The target, a bacterial damage-inducible protein: MNLYYTTQFKKDYKKIKKQNKDLNKLQDVIDILFNNIELNPKHNDHPLSGEWKGHRDCHIEPDWILIYRRTSDELILERTGSHSDLFK

The starting antibody Fv, VH and VL: VH: EVQLVQSGAEVKKPGSSVKVSCKASGGTLSDSVVSWVRQAPGQGLEWMGGINLDLGRTNYAQKFQGRVTITADESTSTAYMELSSLRSEDTAVYYCARLVTSEEERKNSYWSWGQGTLVTVSS VL: NFMLTQPHSVSESPGKTVTISCTRSSGSISKNAVYWYQQRPGSAPTTVIYRNDKRPSGVPDRFSGSIDSSSNSASLTISGLKTEDEADYYCQSSQNFPPGYVFGGGTKLTVL

A model of the two together, with the target as the first chain:
């Protein structure tokens, strides 16, 4: 499994860092996904539809979302942030 | 094409520190993980630690935890590795290596190596 | 933590084919991408295989990589051996907990 970041994810990440969010929580979820381990149900990991078809949504915290996609050998991080920031 | 150019060879006394630089030429270190790998004479490659420049996150091999510090200056496209409390067994060639983490360039995501920096620790 | 085990040395004649193994001690070899490096004497390593089986530009197609999940190993295969292929070869994979990288012990290839 190889990990990649989109340009928009990097911008989202900088915003989250400025908000003093606990970045270790995000890293823990990324590590589980990278290892192809099923996320704990508390993260509410689920597929997206519409314009995000082929992507998944999981919750780092109730209002802190990670949008990602996965191929056979790649994990690609698309977006992270609050519902209002990501789904405007 | 990005090339990694490292600082020159150094001779150090036991108990001192060394700081090796690794400059990206023909590009930047952004969108990269930079790793530091050493090779003692006649020995294999040993990962020391690295920095993910996208996340601003460092990780160190347990063996070097507390003695190694890895930093980067994105404005000069230069990464640094500092190893403290040097011993004779730290005599090695020290390499930096870069891996692209950009989704847009993932077809080119393989390690590019610097030329190496010989550090000799002798009394 | 896991180890990557390679044969210490291999040798073969010019024009022949050699395979260098890289066996992961724990966890699945398929979980993390495997990289292969060539290091000629006195030189820095260079990448010859990335992401299990892909070649960087400029690496001849006689270099190939593969994964065998049943033996929990990766392999580097070099066909049509040339004297210039004489070098040390290292496999490498990532570790996720804690994050980091693991190198195999290296294999000295001699072309006789």
């Amino acid at each position: 499994m190889n990990l990649y970041y989109t340009t928009q994810f990097k911008k989202d990440y900088k915003k989250i860092k400025k908000q003093n969010k606990d970045l270790n929580k995000l890293q823990d979820v990324i590590d589980i996904l990278f290892n192809n381990i099923e996320l704990n149900p508390k993260h509410n990991d689920h597929p997206l539809s519409g314009e995000w078809k082929g992507h998944r949504d999981c919750h780092i915290e109730p209002d802190w979302i990670l949008i990602y996609r996965r191929t056979s050998d790649e994990l690609i991080l698309e977006r992270t942030g609050s519902h209002s920031d990501l789904f405007k | 094409e990005v090339q990694l150019v490292q600082s020159g060879a150094e001779v150090k006394k036991p108990g001192s520190s060394v700081k090796v630089s690794c400059k990206a030429s023909g590009g930047t270190l952004s969108d990269s993980v930079v790793s530091w790998v050493r090779q003692a004479p006649g020995q294999g490659l040993e990962w020391m630690g690295g920095i993910n420049l996208d996340l601003g996150r460092t990780n160190y091999a347990q063996k070097f935890q507390g003695r190694v510090t890895i930093t980067a200056d994105e404005s000069t496209s230069t990464a640094y590795m500092e190893l403290s409390s040097l011993r004779s067994e730290d005599t090695a060639v020290y390499y930096c290596a870069r891996l692209v983490t950009s989704e847009e360039e993932r077809k080119n995501s393989y390690w590019s190596w610097g030329q190496g920096t010989l550090v000799t620790v002798s009394s | 933590n896991f180890m990557l085990t390679q044969p210490h040395s291999v040798s073969e004649s010019p024009g022949k084919t050699v395979t260098i193994s890289c066996t992961r001690s724990s966890g699945s070899i398929s979980k993390n991408a495997v990289y292969w490096y060539q290091q000629r004497p006195g030189s820095a390593p260079t990448t010859v295989i990335y992401r299990n089986d892909k070649r960087p530009s400029g690496v001849p197609d006689r270099f190939s990589g593969s994964i065998d999940s049943s033996s929990n190993s990766a392999s580097l295969t070099i066909s049509g051996l040339k004297t210039e292929d004489e070098a040390d070869y290292y496999c490498q994979s990532s570790q996720n907990f804690p994050p980091g990288y693991v190198f195999g012990g290296g294999t000295k290839l001699t072309v006789l």

The site spans target strands (N2 to Y5, R69, E74, I76), helices (including K10, Y13, Q27, F34 and N35) and nearby loop residues. CDR-H3 pairs its backbone with target Y5, CDR-H2 lies against Y5 and the helices, and VL meets the N-terminus, N35, D73 and E74. Binder residues are marked VH or VL and numbered sequentially along each chain; unmarked residues are the target's. However plausible, the structures and binding effects described here are computed and have not been measured.

## Mutant 1: VH D31S

VH D31, in CDR-H1, forms a salt bridge with target K10. What happens with a neutral serine?

Prediction: The mutant is about level with the parent, the best design so far, which stays. Serine hydrogen-bonds to K10, apparently an adequate substitute for the charge pair.

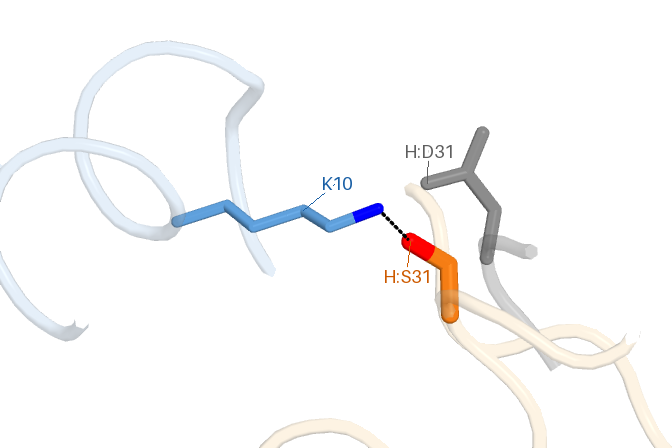
VH D31S beside target K10, with the old side chain gray, the new one orange and the target blue. Only one of the repeated predictions is pictured each time, with dashes for its possible hydrogen bonds; only those that persist from model to model count as bonds in the text.

## Mutant 2: VH D54V

VH D54, in CDR-H2, rests against target Y5 and K10 and pairs with the lysine's charge. How does valine compare?

Prediction: It comes out ahead and becomes the parent. Valine touches both residues without the salt bridge, and VL R51 gains a hydrogen bond to Y4. The tyrosine ring and the lysine's hydrocarbon stem may prefer a small nonpolar neighbor to a carboxylate, which is costly to take out of water.

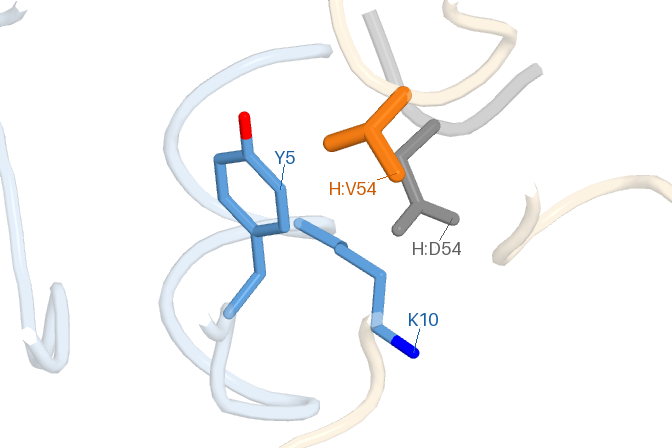
VH D54V with target Y5 and K10.

## Mutant 3: VH S109I

VH S109, in CDR-H3, lies against target Y4. What does a larger, nonpolar isoleucine do?

Prediction: It brings a predicted loss and is dropped. Isoleucine still meets Y4, and VH R57 gains a hydrogen bond to Q27, so the contacts do not explain the result.

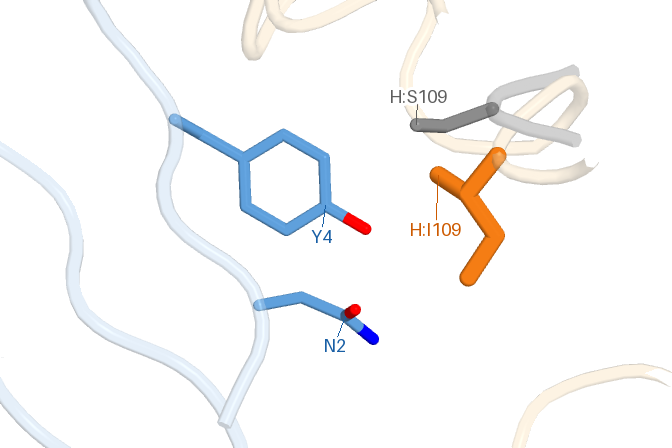
VH S109I near target N2 and Y4.

## Mutant 4: VH T101W

VH T101, in CDR-H3, sits against target Y5, and their backbones share a hydrogen bond. What follows from tryptophan here?

Prediction: The mutant falls far behind, and the parent stays. The complex cannot be modelled reliably, so its contacts are unknown. The bulky indole may leave the two backbones no room to pair.

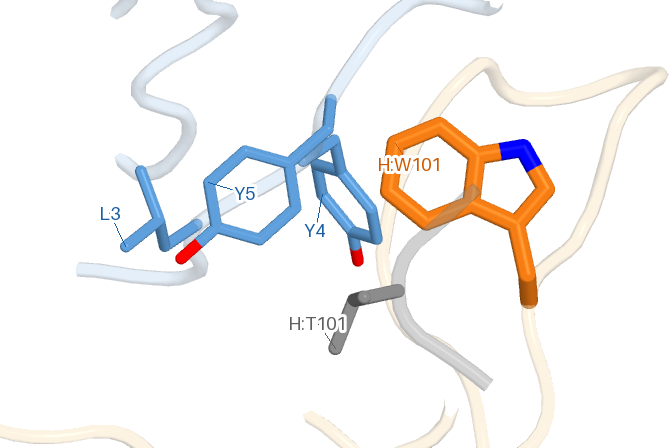
VH T101W laid onto the parent's pose, with target L3, Y4 and Y5.

## Mutant 5: VH T101W and VH R106I

VH R106 touches target Y4 and forms a salt bridge with E74, but lies near the like-charged R69. What if it becomes isoleucine while VH T101, the backbone partner of Y5, becomes tryptophan?

Prediction: The pair gives a large predicted loss and is discarded. Again no dependable pose emerges. Since tryptophan alone does this too, the effect of VH R106I cannot be judged.

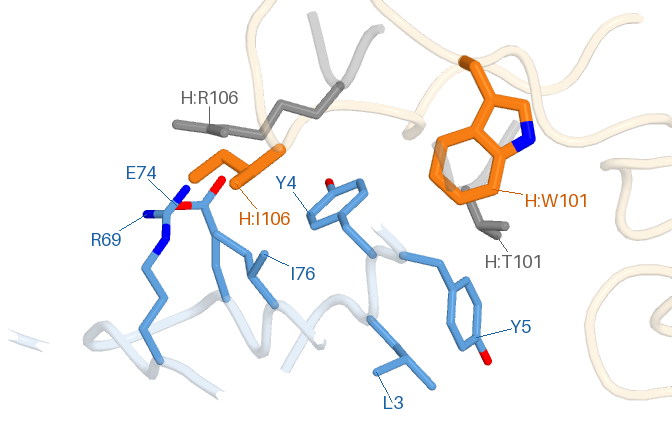
VH T101W and VH R106I laid onto the parent's pose, with target Y4, Y5, R69 and E74.

## Mutant 6: VH L55I

VH L55, in CDR-H2, nestles against target Y5 and Y13, with a backbone hydrogen bond to Y13. Does switching to its isomer matter?

Prediction: Isoleucine comes out behind, so leucine stays. Those contacts persist and a backbone hydrogen bond to Q27 appears, but VL R51 loses its bond to Y4 and VL F97 its contact with target D31. Branching nearer the backbone may fit less well.

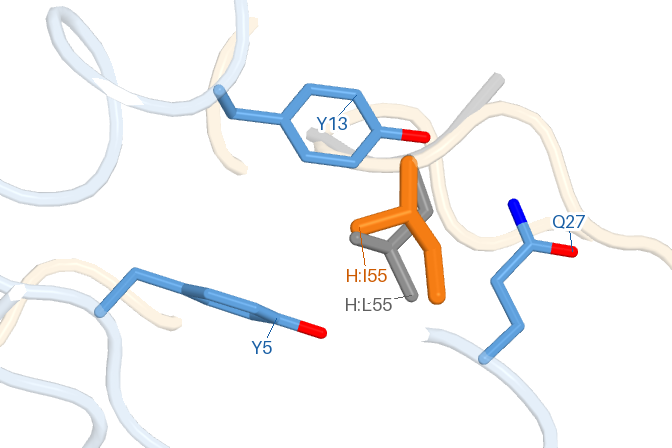
VH L55I among target Y5, Y13 and Q27.

## Mutant 7: VH D31Q

In the current parent, VH D31 simply leans on target K10. How does the longer, neutral glutamine fare?

Prediction: It is roughly a tie, and the parent stays. Glutamine keeps the contact and adds a hydrogen bond to K10. As with serine, the choice of polar side chain seems to matter little.

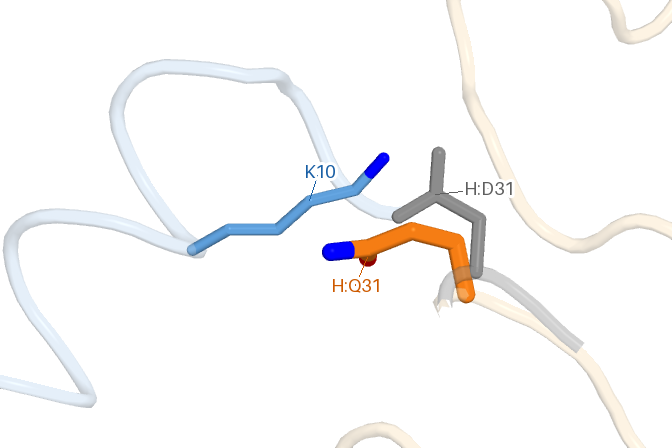
VH D31Q beside target K10.

## Mutant 8: VH L55Y

VH L55 contacts two target tyrosines, Y5 and Y13. What if it becomes a tyrosine itself?

Prediction: The predicted loss is large, and leucine is retained. Tyrosine touches Y5, Q27 and I30 and hydrogen-bonds to target D31, but gives up Y13. VL R51 loses its links to Y4 and D73, and VL N96 its bond to N35. The ring probably cannot settle where leucine does.

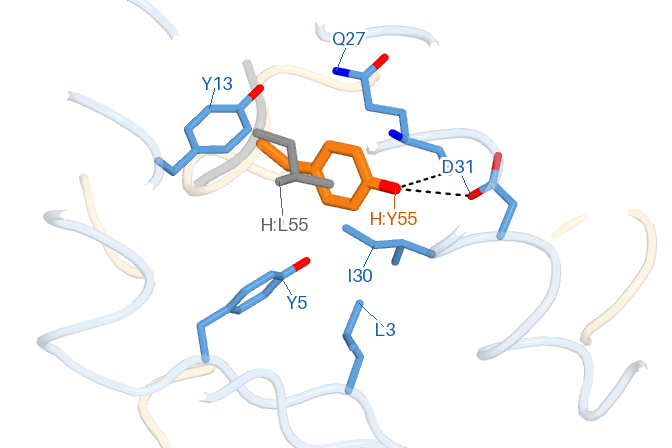
VH L55Y with target Y5, Y13, Q27, I30 and D31.

## Mutant 9: VL Q95G

VL Q95, in CDR-L3, makes no consistent contact with the target. What does removing its side chain do?

Prediction: There is a predicted gain, and this mutant becomes the parent. Glycine only grazes F34, while the hydrogen bonds from VL R51 to Y4 and VL N96 to N35 disappear. The contacts offer no explanation, though glycine may let the loop take a more comfortable shape.

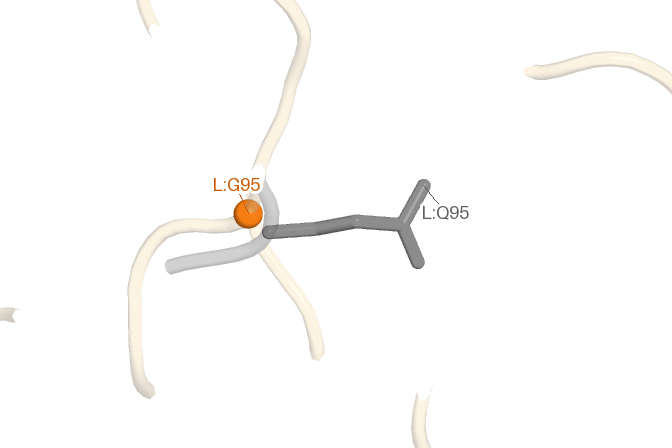
VL Q95G, with no target residue near enough to draw.

## Mutant 10: VH L55F

VH L55 still lies against target Y5 and Y13, with its backbone bond to Y13. How does phenylalanine, a ring without a hydroxyl, compare?

Prediction: It lands far behind the parent and is set aside. The ring touches Y5, F9, Y13 and I30, and VH S109 gains contact with Y4, but the bond to Y13 is gone. Both aromatic replacements lose that bond, suggesting that their bulk displaces the backbone.

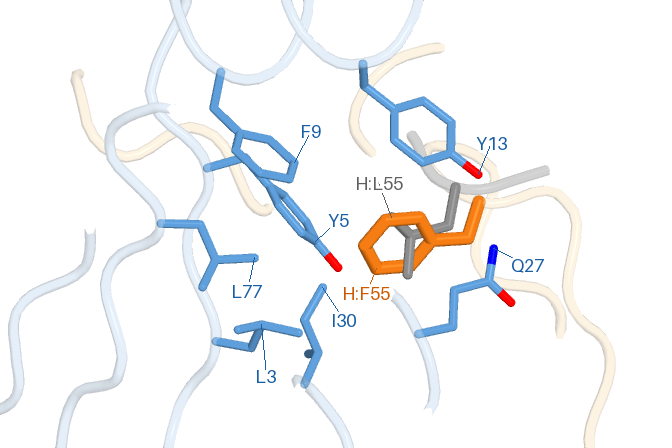
VH L55F among target Y5, F9, Y13 and I30.

## Mutant 11: VH L55I with VL G95 present

VH L55 has the same partners, target Y5 and Y13, now that the parent carries VL Q95G. How does isoleucine fare in this setting?

Prediction: Once more it comes out behind and is dropped. It keeps both contacts and the backbone bond, so the cause is not evident, though a subtly poorer shape would fit both isoleucine results.

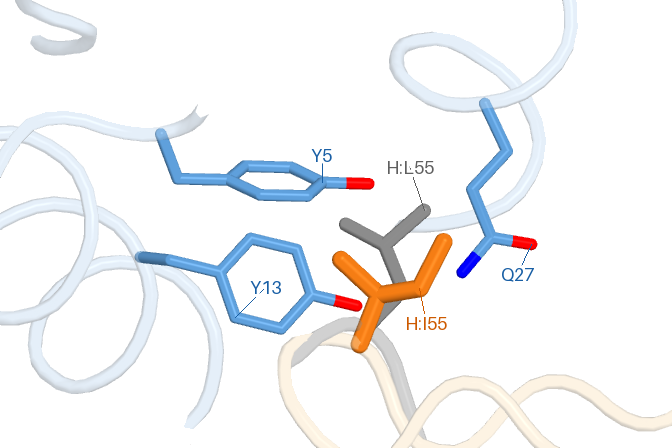
VH L55I with target Y5, Y13 and Q27.

## Mutant 12: VH N52D

VH N52, in CDR-H2, hydrogen-bonds to target Y5. What does aspartate, similar in size but charged, change?

Prediction: The replacement yields a predicted gain and is carried forward. Aspartate keeps the hydrogen bond and also presses against Y5. A carboxylate may be a stronger acceptor for the tyrosine hydroxyl at the same reach.

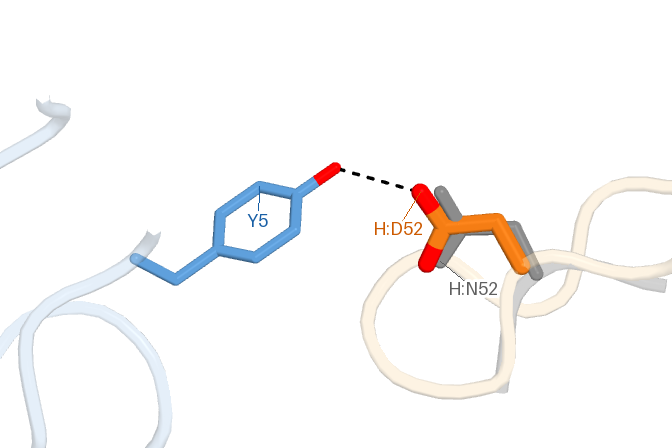
VH N52D beside target Y5.

## Mutant 13: VL N96S and VL F97P

In CDR-L3, VL N96 brushes target N35, while VL F97 rests on target D31 and F34. What do serine and proline do together?

Prediction: The mutant is about even with the parent, which stays. Serine skims N35, and proline skims target D31 and N35. Elsewhere VH D31 gains contact with K10 and VL Y35 hydrogen-bonds to N2, perhaps offsetting the lost ring.

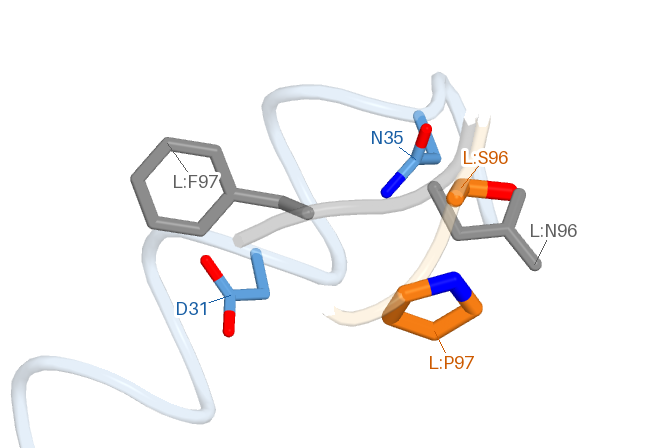
VL N96S and VL F97P near target D31 and N35, with the parent laid onto the new pose.

## Mutant 14: VL N32D and VL F97T

VL N32, in CDR-L1, lightly contacts target M1 and F34, and VL F97 lies against target D31 and F34. What happens with aspartate and threonine, respectively?

Prediction: The pair comes out ahead, and both enter the parent. The aspartate and VL S94 hydrogen-bond to the backbone of M1, while threonine only grazes target D31. VL P98 gains contact with L3, and VH L55 trades I30 for F9. A better hold on the N-terminus may explain the gain, but neither replacement can be credited alone.

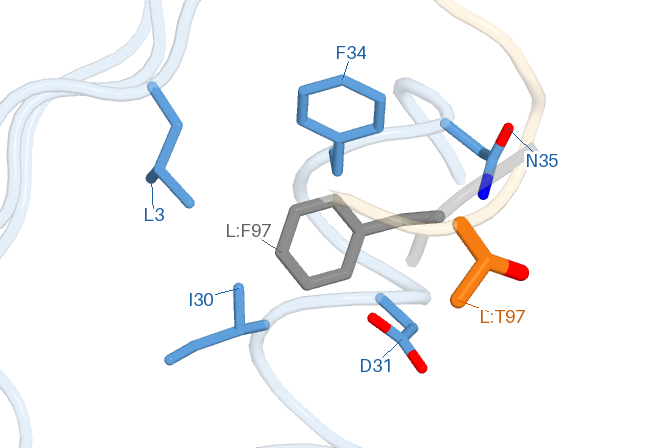
VL F97T with target L3, I30, D31, F34 and N35.

## Mutant 15: VH V54F

VH V54 touches target Y5 and K10. What does a larger nonpolar side chain do?

Prediction: Phenylalanine gives a predicted loss, so valine stays. It also reaches Y13, but the pose shifts. Although contacts form with T6, Q27 and E74, VH L55 loses F9 and its bond to Y13, and VL K31 its backbone bond to M1. The position seems to suit a compact nonpolar group.

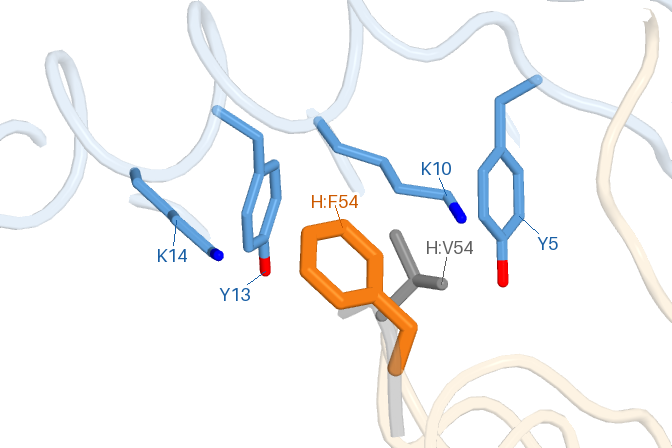
VH V54F with target Y5, K10, Y13 and K14.

## Mutant 16: VH D52Q

VH D52 both touches and hydrogen-bonds to target Y5. How does glutamine, neutral and one carbon longer, compare?

Prediction: It comes out far behind, and aspartate is kept. Glutamine touches Y5 without the hydrogen bond. VL T97 gains a bond to N35, but VL N96 loses one there, VL S94 loses its bond to M1, and VH L55 leaves F9. Since asparagine makes the Y5 bond too, length is the likely problem.

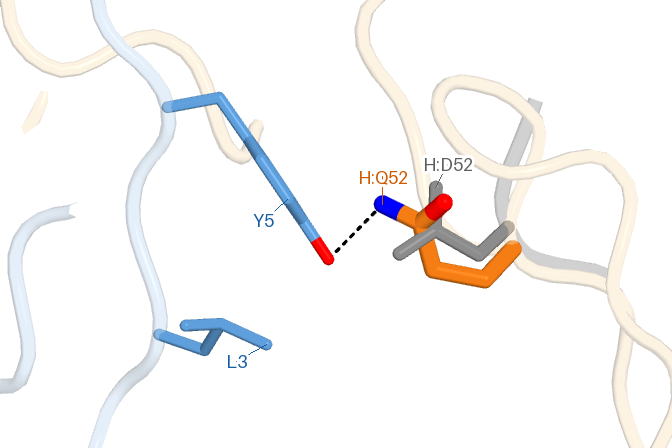
VH D52Q near target L3 and Y5.

## Mutant 17: VL A33T

VL A33, in CDR-L1, has only glancing contact with target M1, N2 and D73. What does threonine change?

Prediction: The result is essentially unchanged, and the parent stays. Threonine hydrogen-bonds to N2 and meets D73, while VL K31 loses its backbone bond to M1 and its contact with N35. These changes may cancel.

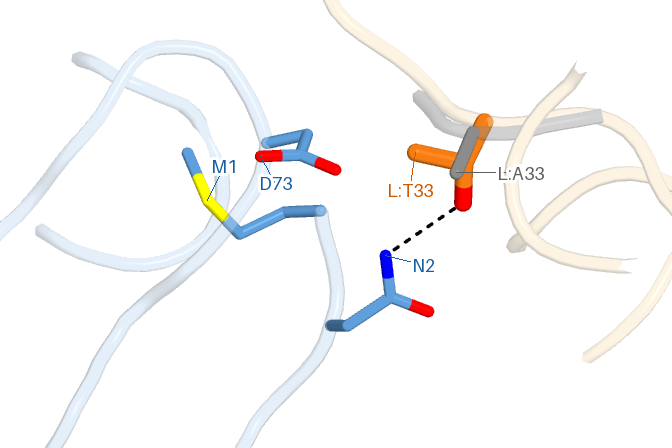
VL A33T with target M1, N2 and D73.

## What the predictions favor

The best design carries VH N52D, VH D54V, VL N32D, VL Q95G and VL F97T, and comes out far ahead of the start in the prediction, with a confidently modelled interface.

Its sequence: VH: EVQLVQSGAEVKKPGSSVKVSCKASGGTLSDSVVSWVRQAPGQGLEWMGGIDLVLGRTNYAQKFQGRVTITADESTSTAYMELSSLRSEDTAVYYCARLVTSEEERKNSYWSWGQGTLVTVSS VL: NFMLTQPHSVSESPGKTVTISCTRSSGSISKDAVYWYQQRPGSAPTTVIYRNDKRPSGVPDRFSGSIDSSSNSASLTISGLKTEDEADYYCQSSGNTPPGYVFGGGTKLTVL

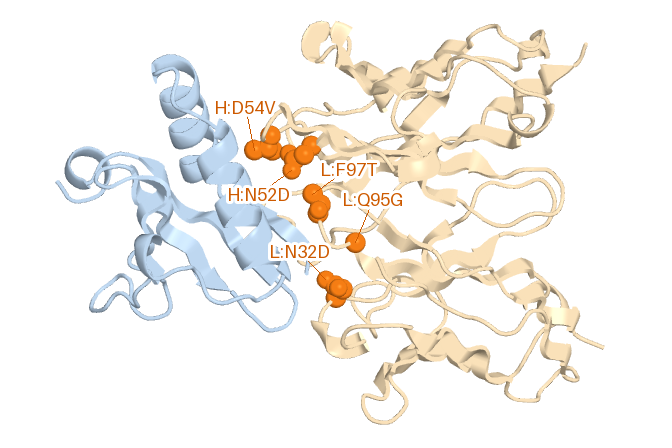
The whole final complex, with the target pale blue, the binder pale orange and side chains that differ from the start as orange spheres.

The modelled interface centers on target Y5. VH T101 and VH E103 pair with its backbone, flanked by salt bridges from VH E103 to R69, VH R106 to E74, and VL R51 to D73 and E74. Around the Y5 side chain, the predictions favor a short hydrogen-bond acceptor at VH 52, preferably aspartate, a compact nonpolar residue such as valine at VH 54, and leucine at VH 55. Nearby, VH R57 pairs with target D31, while VH 31 tolerates several polar residues.

In VL, the predictions favor glycine at 95 and the combination of aspartate at 32 with threonine at 97. In that setting VL K31, VL D32 and VL S94 hold the backbone of target M1, and VL P98 covers L3 and F34.

They disfavor aromatic bulk at VH 54, 55 and 101, isoleucine at VH 55 and 109, and the longer glutamine at VH 52. Close to target Y5, a fit that preserves the existing hydrogen bonds appears to count for more than reaching additional residues.